# Nanobody mutations against an FZ domain-containing protein

The target is an FZ domain-containing protein from Euacanthomorphacea.

Target sequence: MCQGLSYNQTIVPNLLGHTSQREAVTRMSFFNSITQSVCSVDIRLFLCRVYAPECVAGQVRRPCRSFCENAKRACEGLMNSFGVSWPHELQCSSFSEDSCKSSNEPTKGENCSAWLHL

Starting nanobody, numbered sequentially along the chain: DVQLVESGGGLVNPGGSLRLSCAASGRTFSKYAMGWFRQAPGKEREFVVAIQSGGFTFDAVSLEGRFTISRDNAKNTVYLQINSLRPEDTAVYYCASSSTRRIDLIDWRSQFGYWGQGTLVTVSS

All structures and binding outcomes here are computed predictions, not measurements.

## Gly55Asp, Phe56Glu, Phe58Met and Leu105Lys

In the binder's CDR2, Gly55 grazes target Glu89, Phe56 packs against Phe30, Phe31, Pro87 and Glu89, and Phe58 against Phe30 and Val84. CDR3's Leu105 meets target Phe30, Ile34, Met79 and Phe82, with a backbone hydrogen bond to Phe30. If we introduce all four mutations, predicted binding is far looser.

No reliable pose emerges, and the starting design remains the incumbent. Putting charges on largely hydrophobic surfaces is a likely cause, though no single mutation can be blamed.

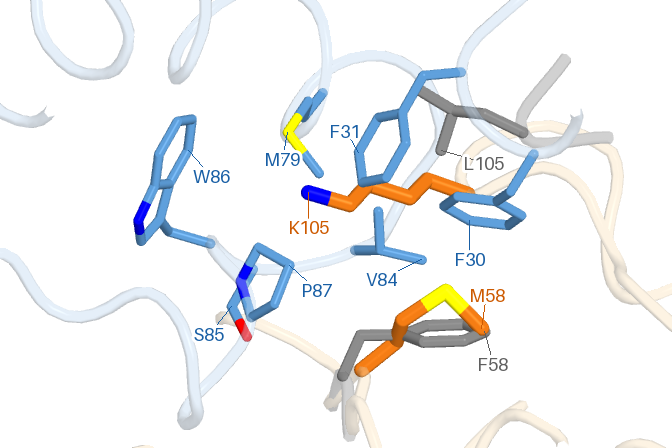
Leu105Lys and Phe58Met laid onto the earlier pose near target Phe30, Met79 and Val84, with old side chains gray, new ones orange and target residues blue. These views use one predicted model apiece and draw its polar contacts as dashes; the text follows the consensus of the predictions, so the two can differ.

## Arg102Phe and Leu105Lys

CDR3's Arg102 rests on target Thr26, while Leu105 occupies the hydrophobic patch around Phe30 and Ile34. Against the incumbent, this variant is predicted to be far weaker.

Again the model cannot place the binder with confidence. The shared Leu105Lys is the natural suspect, since burying a charge is costly, but it is never tested alone.

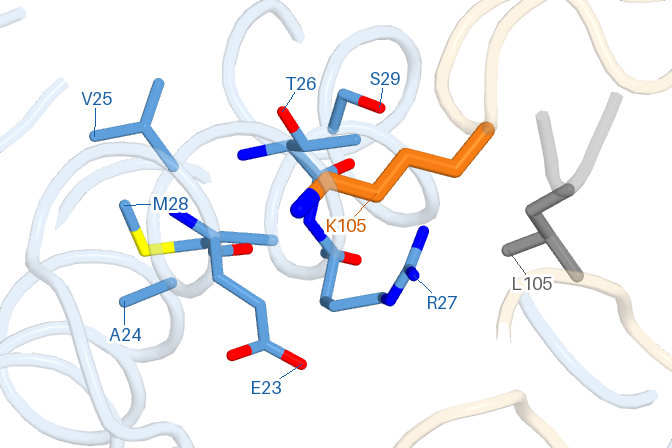
Leu105Lys laid onto the earlier pose, with target Glu23 through Ser29 drawn.

## Ile103Phe

Ile103 in CDR3 lies against target Phe30. Once phenylalanine replaces it, expected affinity is about the same.

The ring keeps that contact, while binder Ser53 and Arg102 lose their packing on target Arg27 and Thr26. Either hydrophobic side chain seems adequate, and Ile103 stays.

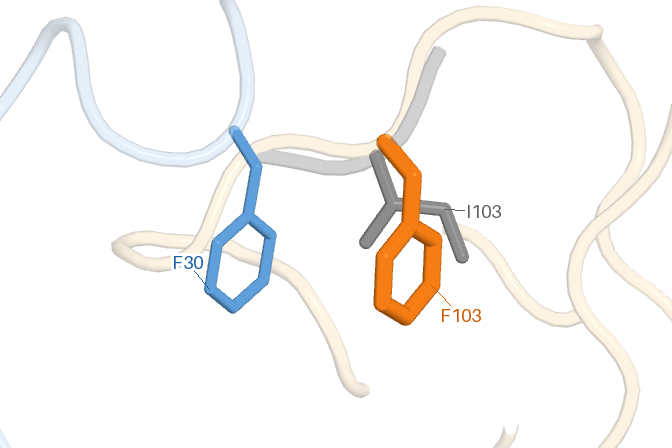
Ile103Phe beside target Phe30.

## Arg109Leu

CDR3's Arg109 hydrogen-bonds to the backbone of target Phe82. Following its mutation to leucine, the complex shows severely impaired binding in the prediction.

There is no dependable pose to inspect, and the mutation is dropped. Leucine's side chain cannot donate that bond, but this alone does not establish why the effect is so large.

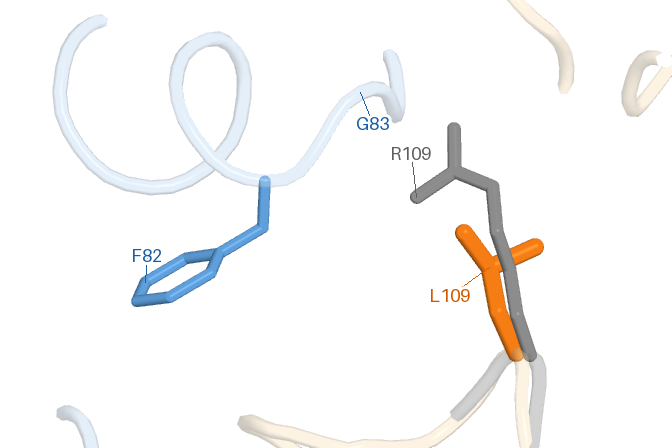
Arg109Leu laid onto the earlier pose near target Phe82 and Gly83.

## Asp59Ser

Asp59 in CDR2 hydrogen-bonds to target Ser85 through both backbone and side chain. With serine there, the model gives tighter binding, and this variant becomes the incumbent.

The same bonds persist, so the contacts do not explain the gain. Possibly a small neutral hydroxyl is easier to shield from water than a carboxylate.

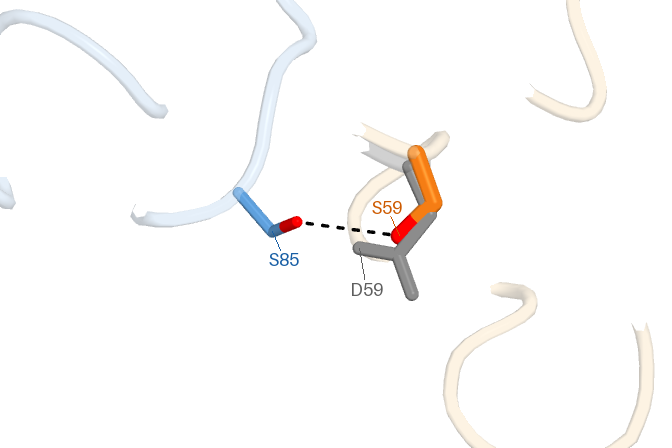
Asp59Ser beside target Ser85.

## Phe56Tyr, Ser59Asp, Arg102Ser and Arg109Pro

Binder Phe56 sits among target Phe30, Phe31, Pro87 and Leu90. Ser59 bonds to target Ser85, Arg102 touches Thr26, and Arg109 bonds to the Phe82 backbone. Relative to the incumbent, the computed interaction is much weaker.

The pose is too uncertain to read. Restoring Asp59 undoes a gain, and tyrosine brings a hydroxyl to a nonpolar site, but the four effects cannot be separated.

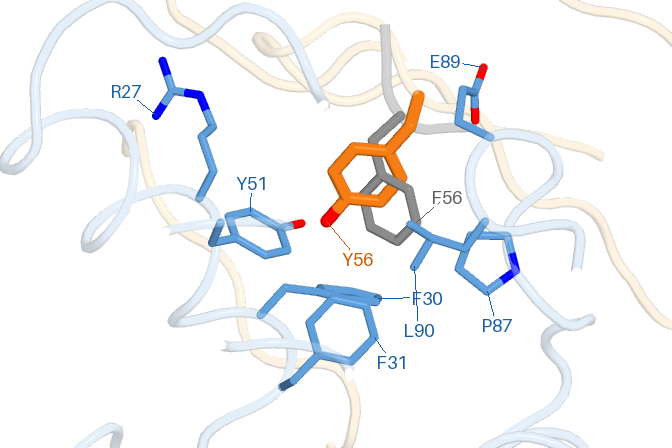
Phe56Tyr with target Phe30, Phe31, Tyr51, Pro87 and Leu90.

## Lys31Thr, Thr57Ile, Phe58Lys and Ile106Val

CDR1's Lys31 only brushes target Arg27. Binder Thr57 hydrogen-bonds to His88 and Glu89 and packs on the latter, Phe58 covers Phe30 and Val84, and Ile106 contacts Ser33 and Phe82. Once these mutations are in the sequence, predicted affinity is far lower.

No credible pose results. Lys58 would put a charge against hydrophobic residues and Ile57 removes a hydroxyl near target Glu89; either could contribute.

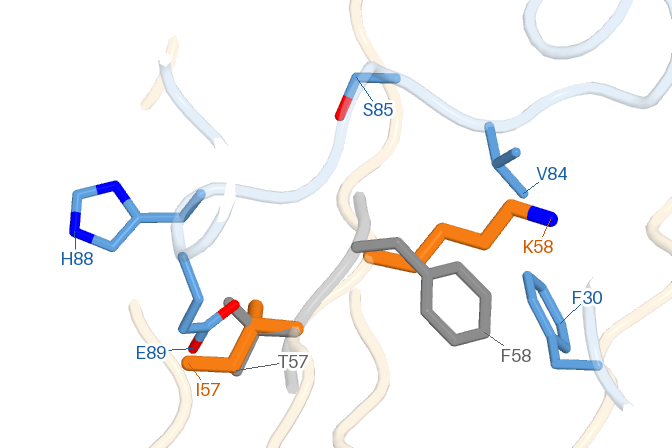
Thr57Ile and Phe58Lys laid onto the earlier pose near target Phe30, Val84, His88 and Glu89.

## Leu105Val

In the incumbent, Leu105 reaches target Phe30, Ile34, Met79, Phe82 and Val84. Following the change to valine, modelled binding is essentially unchanged.

Valine keeps the backbone bond to Phe30 and the packing on Phe30 and Ile34, but falls short of the rest. Binder Asp104 gains a bond to the target's Ser33 backbone. Read alongside the lysine variants, this suggests that hydrophobicity matters more than reach. Leu105 stays.

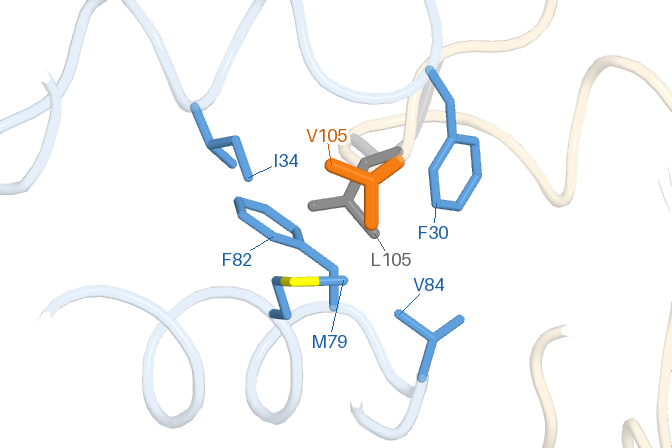
Leu105Val among target Phe30, Ile34, Met79, Phe82 and Val84.

## Thr57Ser and Ile106Arg

Binder Thr57 pairs its backbone with target His88 and both bonds to and packs on Glu89, while Ile106 leans on Ser33 and Phe82. If we introduce both mutations, we see tighter predicted binding, and both carry forward.

Ser57 retains the hydrogen bonds without the packing. Arg106 keeps isoleucine's partners, plausibly through its aliphatic stem, and binder Gln52 gains a bond to the target's Arg27 backbone. Neither mutation can be credited separately.

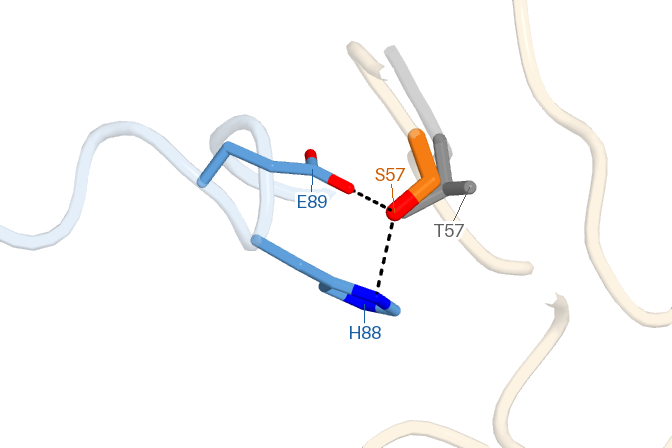
Thr57Ser beside target His88 and Glu89.

## Trp108Phe

CDR3's Trp108 packs on target Val84 and hydrogen-bonds to the Phe82 backbone. Against the incumbent, the phenylalanine variant is predicted to be stronger, and it takes over.

Phe108 keeps the packing and gives up the bond. Framework Val61 now packs and pairs backbones with target Gly83, and binder Phe56 gains contact with Leu90. Binder Gln52, Ser57 and Ser59 lose bonds to Arg27, His88 and Ser85, respectively. The smaller ring may let the framework settle closer.

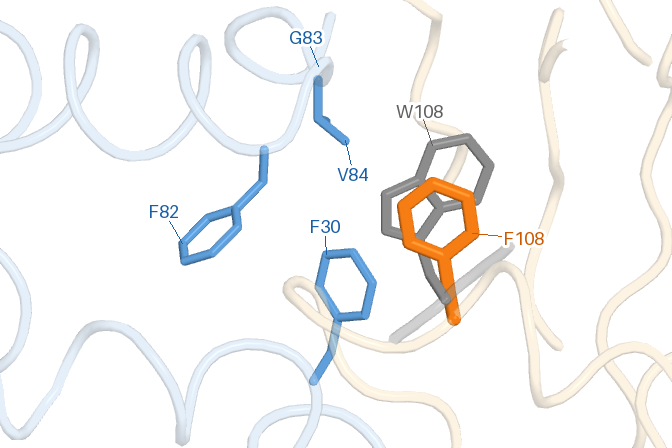
Trp108Phe near target Phe30, Phe82, Gly83 and Val84.

## Gln52Phe, Phe56Leu, Ser57Thr and Ser59Asp

CDR2's Gln52 lightly touches target Arg27 and Phe30, and Phe56 fills the site around Phe31 and Pro87. Binder Ser57 and Ser59 bond to Glu89 and Ser85. With all four mutated, expected affinity is far lower.

The binder shifts: Phe52 lands on target Val84 and Leu56 on Phe82, Thr57 merely grazes Ser33, and Asp59 has no stable partner. Val61 also leaves Gly83. A bulky ring at 52 may dislodge CDR2, although the reversions at 57 and 59 confound that reading. The incumbent stands.

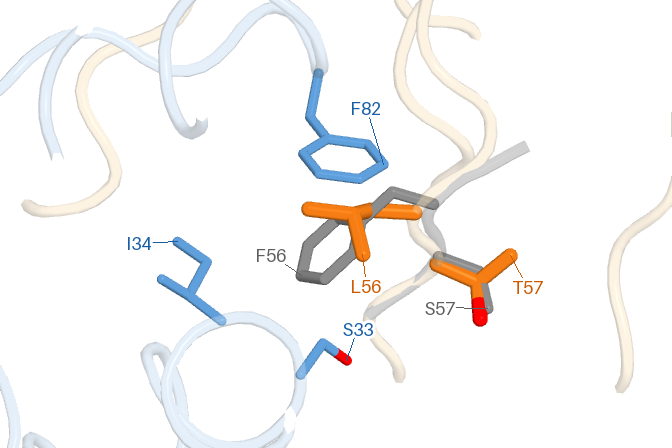
Phe56Leu and Ser57Thr near target Ser33, Ile34 and Phe82, with the old binder laid onto the new pose.

## Lys31Thr, Gln52Glu, Phe56Leu and Arg102Ile

Binder Lys31 makes a backbone bond to target Arg27, and Gln52 skims Arg27 and Phe30. Phe56 contacts Phe30, Phe31, Pro87, Glu89 and Leu90, while Arg102 rests on Thr26. Following these mutations, the complex shows improved predicted binding, and all four enter the incumbent.

Thr31 disengages, Glu52 packs on target Phe30, and Ile102 covers Thr26 and Arg27. Leu56 trades Glu89 for Leu16, so leucine alone is unlikely to explain the previous variant's shift. Binder Ser53, Gly54 and Ser57 gain bonds to target Arg27, His18 and His88, while Arg101 and Asp104 lose theirs to Arg27 and the Ser33 backbone. Better packing and less positive charge near Arg27 may both help.

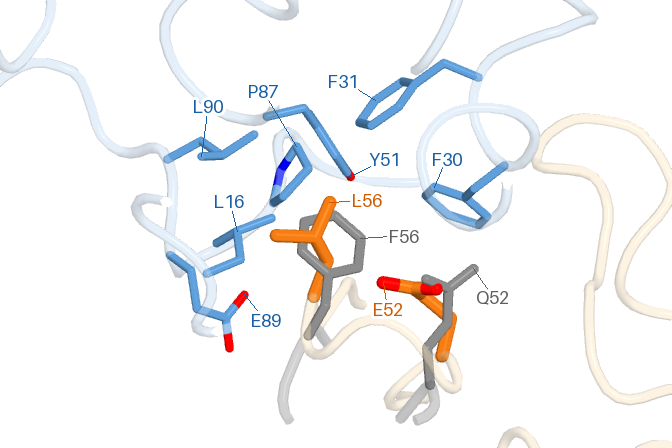
Phe56Leu and Gln52Glu near target Leu16, Phe30, Phe31, Pro87 and Leu90.

## Arg106Leu and Arg109Pro

Binder Arg106 lies on target Ser33 and Phe82, and Arg109 bonds to the Phe82 backbone. If we introduce leucine and proline, predicted binding holds roughly steady, so neither is kept.

Leu106 adds contact with target Ile34, and binder Asp104 bonds to Ser33, while Leu56 and Ile102 lose packing on Phe30 and Arg27. Pro109 makes no lasting contact. The Arg109 bond is therefore apparently dispensable here, which leaves the large effect of Arg109Leu unexplained.

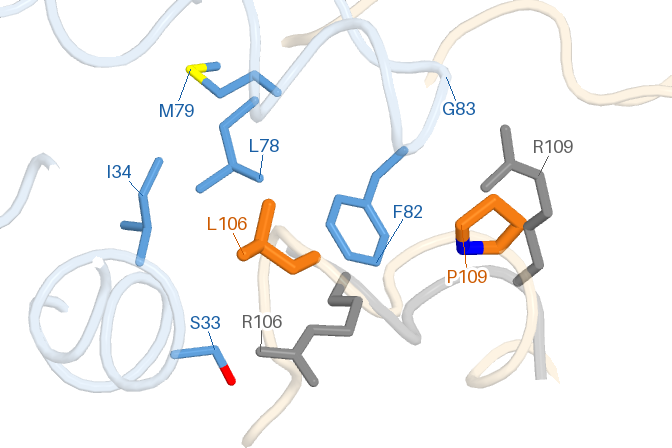
Arg106Leu and Arg109Pro near target Ser33, Ile34, Phe82 and Gly83.

## Gly113Ala

Gly113 in CDR3 has no consistent contact with the target. Compared with the incumbent, the alanine variant is about equivalent in predicted binding.

Ala113 also stays off the interface, which probably explains the tolerance. Binder Ser57 and Ser59 gain bonds to target His88 without evident benefit, and glycine stays.

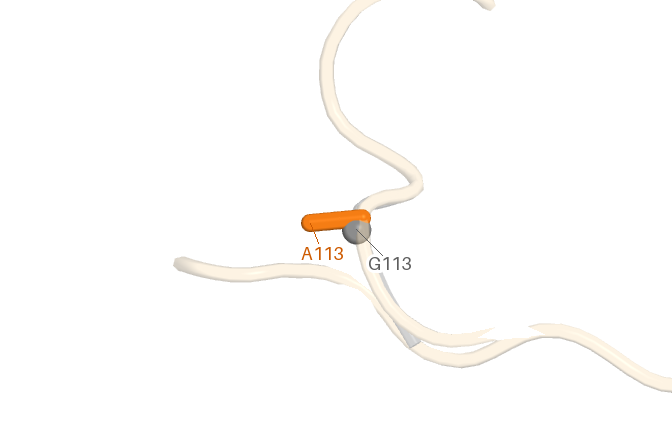
Gly113Ala, with no target residue near enough to draw.

## Glu52Thr, Ser57Leu, Ser59Asn and Ile102Val

Binder Glu52 packs on target Phe30, Ser57 bonds to His88 and Glu89, Ser59 bonds to Ser85, and Ile102 covers Thr26 and Arg27. Once all four are replaced, computed affinity is lower, and the incumbent remains.

Thr52 still meets Phe30, and Leu57 packs on His88. Positions 57 and 59 keep their backbone bonds but lose the side-chain ones. Val102 makes only glancing contact, and Leu56 slips off target Pro87 and Leu90. These losses plausibly add up.

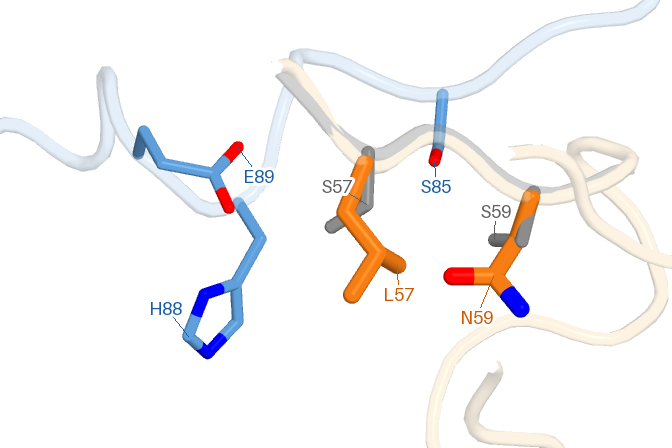
Ser57Leu and Ser59Asn beside target Ser85, His88 and Glu89.

## Ser57Tyr, Phe58Thr, Ile102Phe and Phe108Leu

Binder Ser57 bonds to target His88 and Glu89, Phe58 spans Phe30 and Val84, Ile102 touches Thr26 and Arg27, and Phe108 rests on Val84. Following these mutations, modelled binding is impaired, and none is retained.

Tyr57 packs on His88 but loses the side-chain bond to Glu89. Thr58 keeps Val84 and bonds to the Ser85 backbone, yet leaves Phe30. Phe102 holds only Thr26, and Leu108 hardly reaches the target. Thinner aromatic packing around target Phe30 and Val84 is one reasonable explanation.

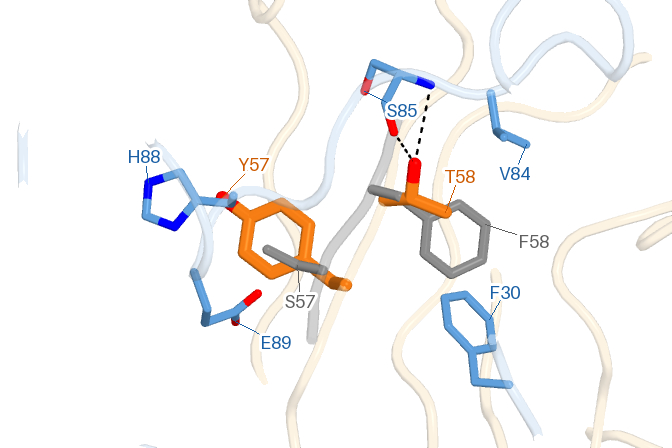
Ser57Tyr and Phe58Thr near target Phe30, Val84, Ser85, His88 and Glu89.

## The final design

The best design carries Lys31Thr, Gln52Glu, Phe56Leu, Thr57Ser, Asp59Ser, Arg102Ile, Ile106Arg and Trp108Phe. It is predicted to bind far better than the starting nanobody, with a confidently modelled interface.

Final sequence: DVQLVESGGGLVNPGGSLRLSCAASGRTFSTYAMGWFRQAPGKEREFVVAIESGGLSFSAVSLEGRFTISRDNAKNTVYLQINSLRPEDTAVYYCASSSTRIIDLRDFRSQFGYWGQGTLVTVSS

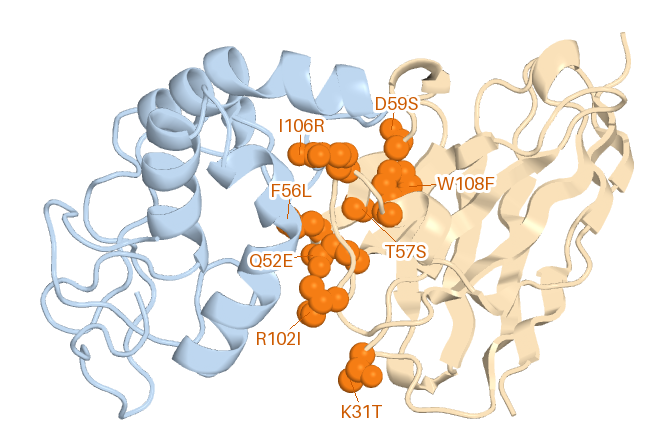
The final complex, with the target pale blue, the binder pale orange and side chains that differ from the start as orange spheres.

## What this target wants

The predictions favor hydrophobic cover for the target's helical Phe30 and its surroundings. In the binder, that means leucine or phenylalanine at 56, phenylalanine at 58, isoleucine or phenylalanine at 103, and leucine or valine at 105. Against target Val84, phenylalanine at 108 is preferred to tryptophan.

Along the target's Ser85 to Glu89 loop, they favor backbone pairing supported by small hydroxyl side chains, with serine at binder positions 57 and 59. Glu52 and Ile102 fit near target Phe30 and Arg27, though their support comes from a combined variant. Position 106 appears to accept arginine or aliphatic residues.

They argue against charges at 56, 58 and 105, bulky residues at 52 and 57, and shrinking both aromatics at 58 and 108, although all of this evidence comes from grouped mutations. The cleanest warnings concern aspartate at 59, which is predicted to bind less well than serine, and leucine at 109.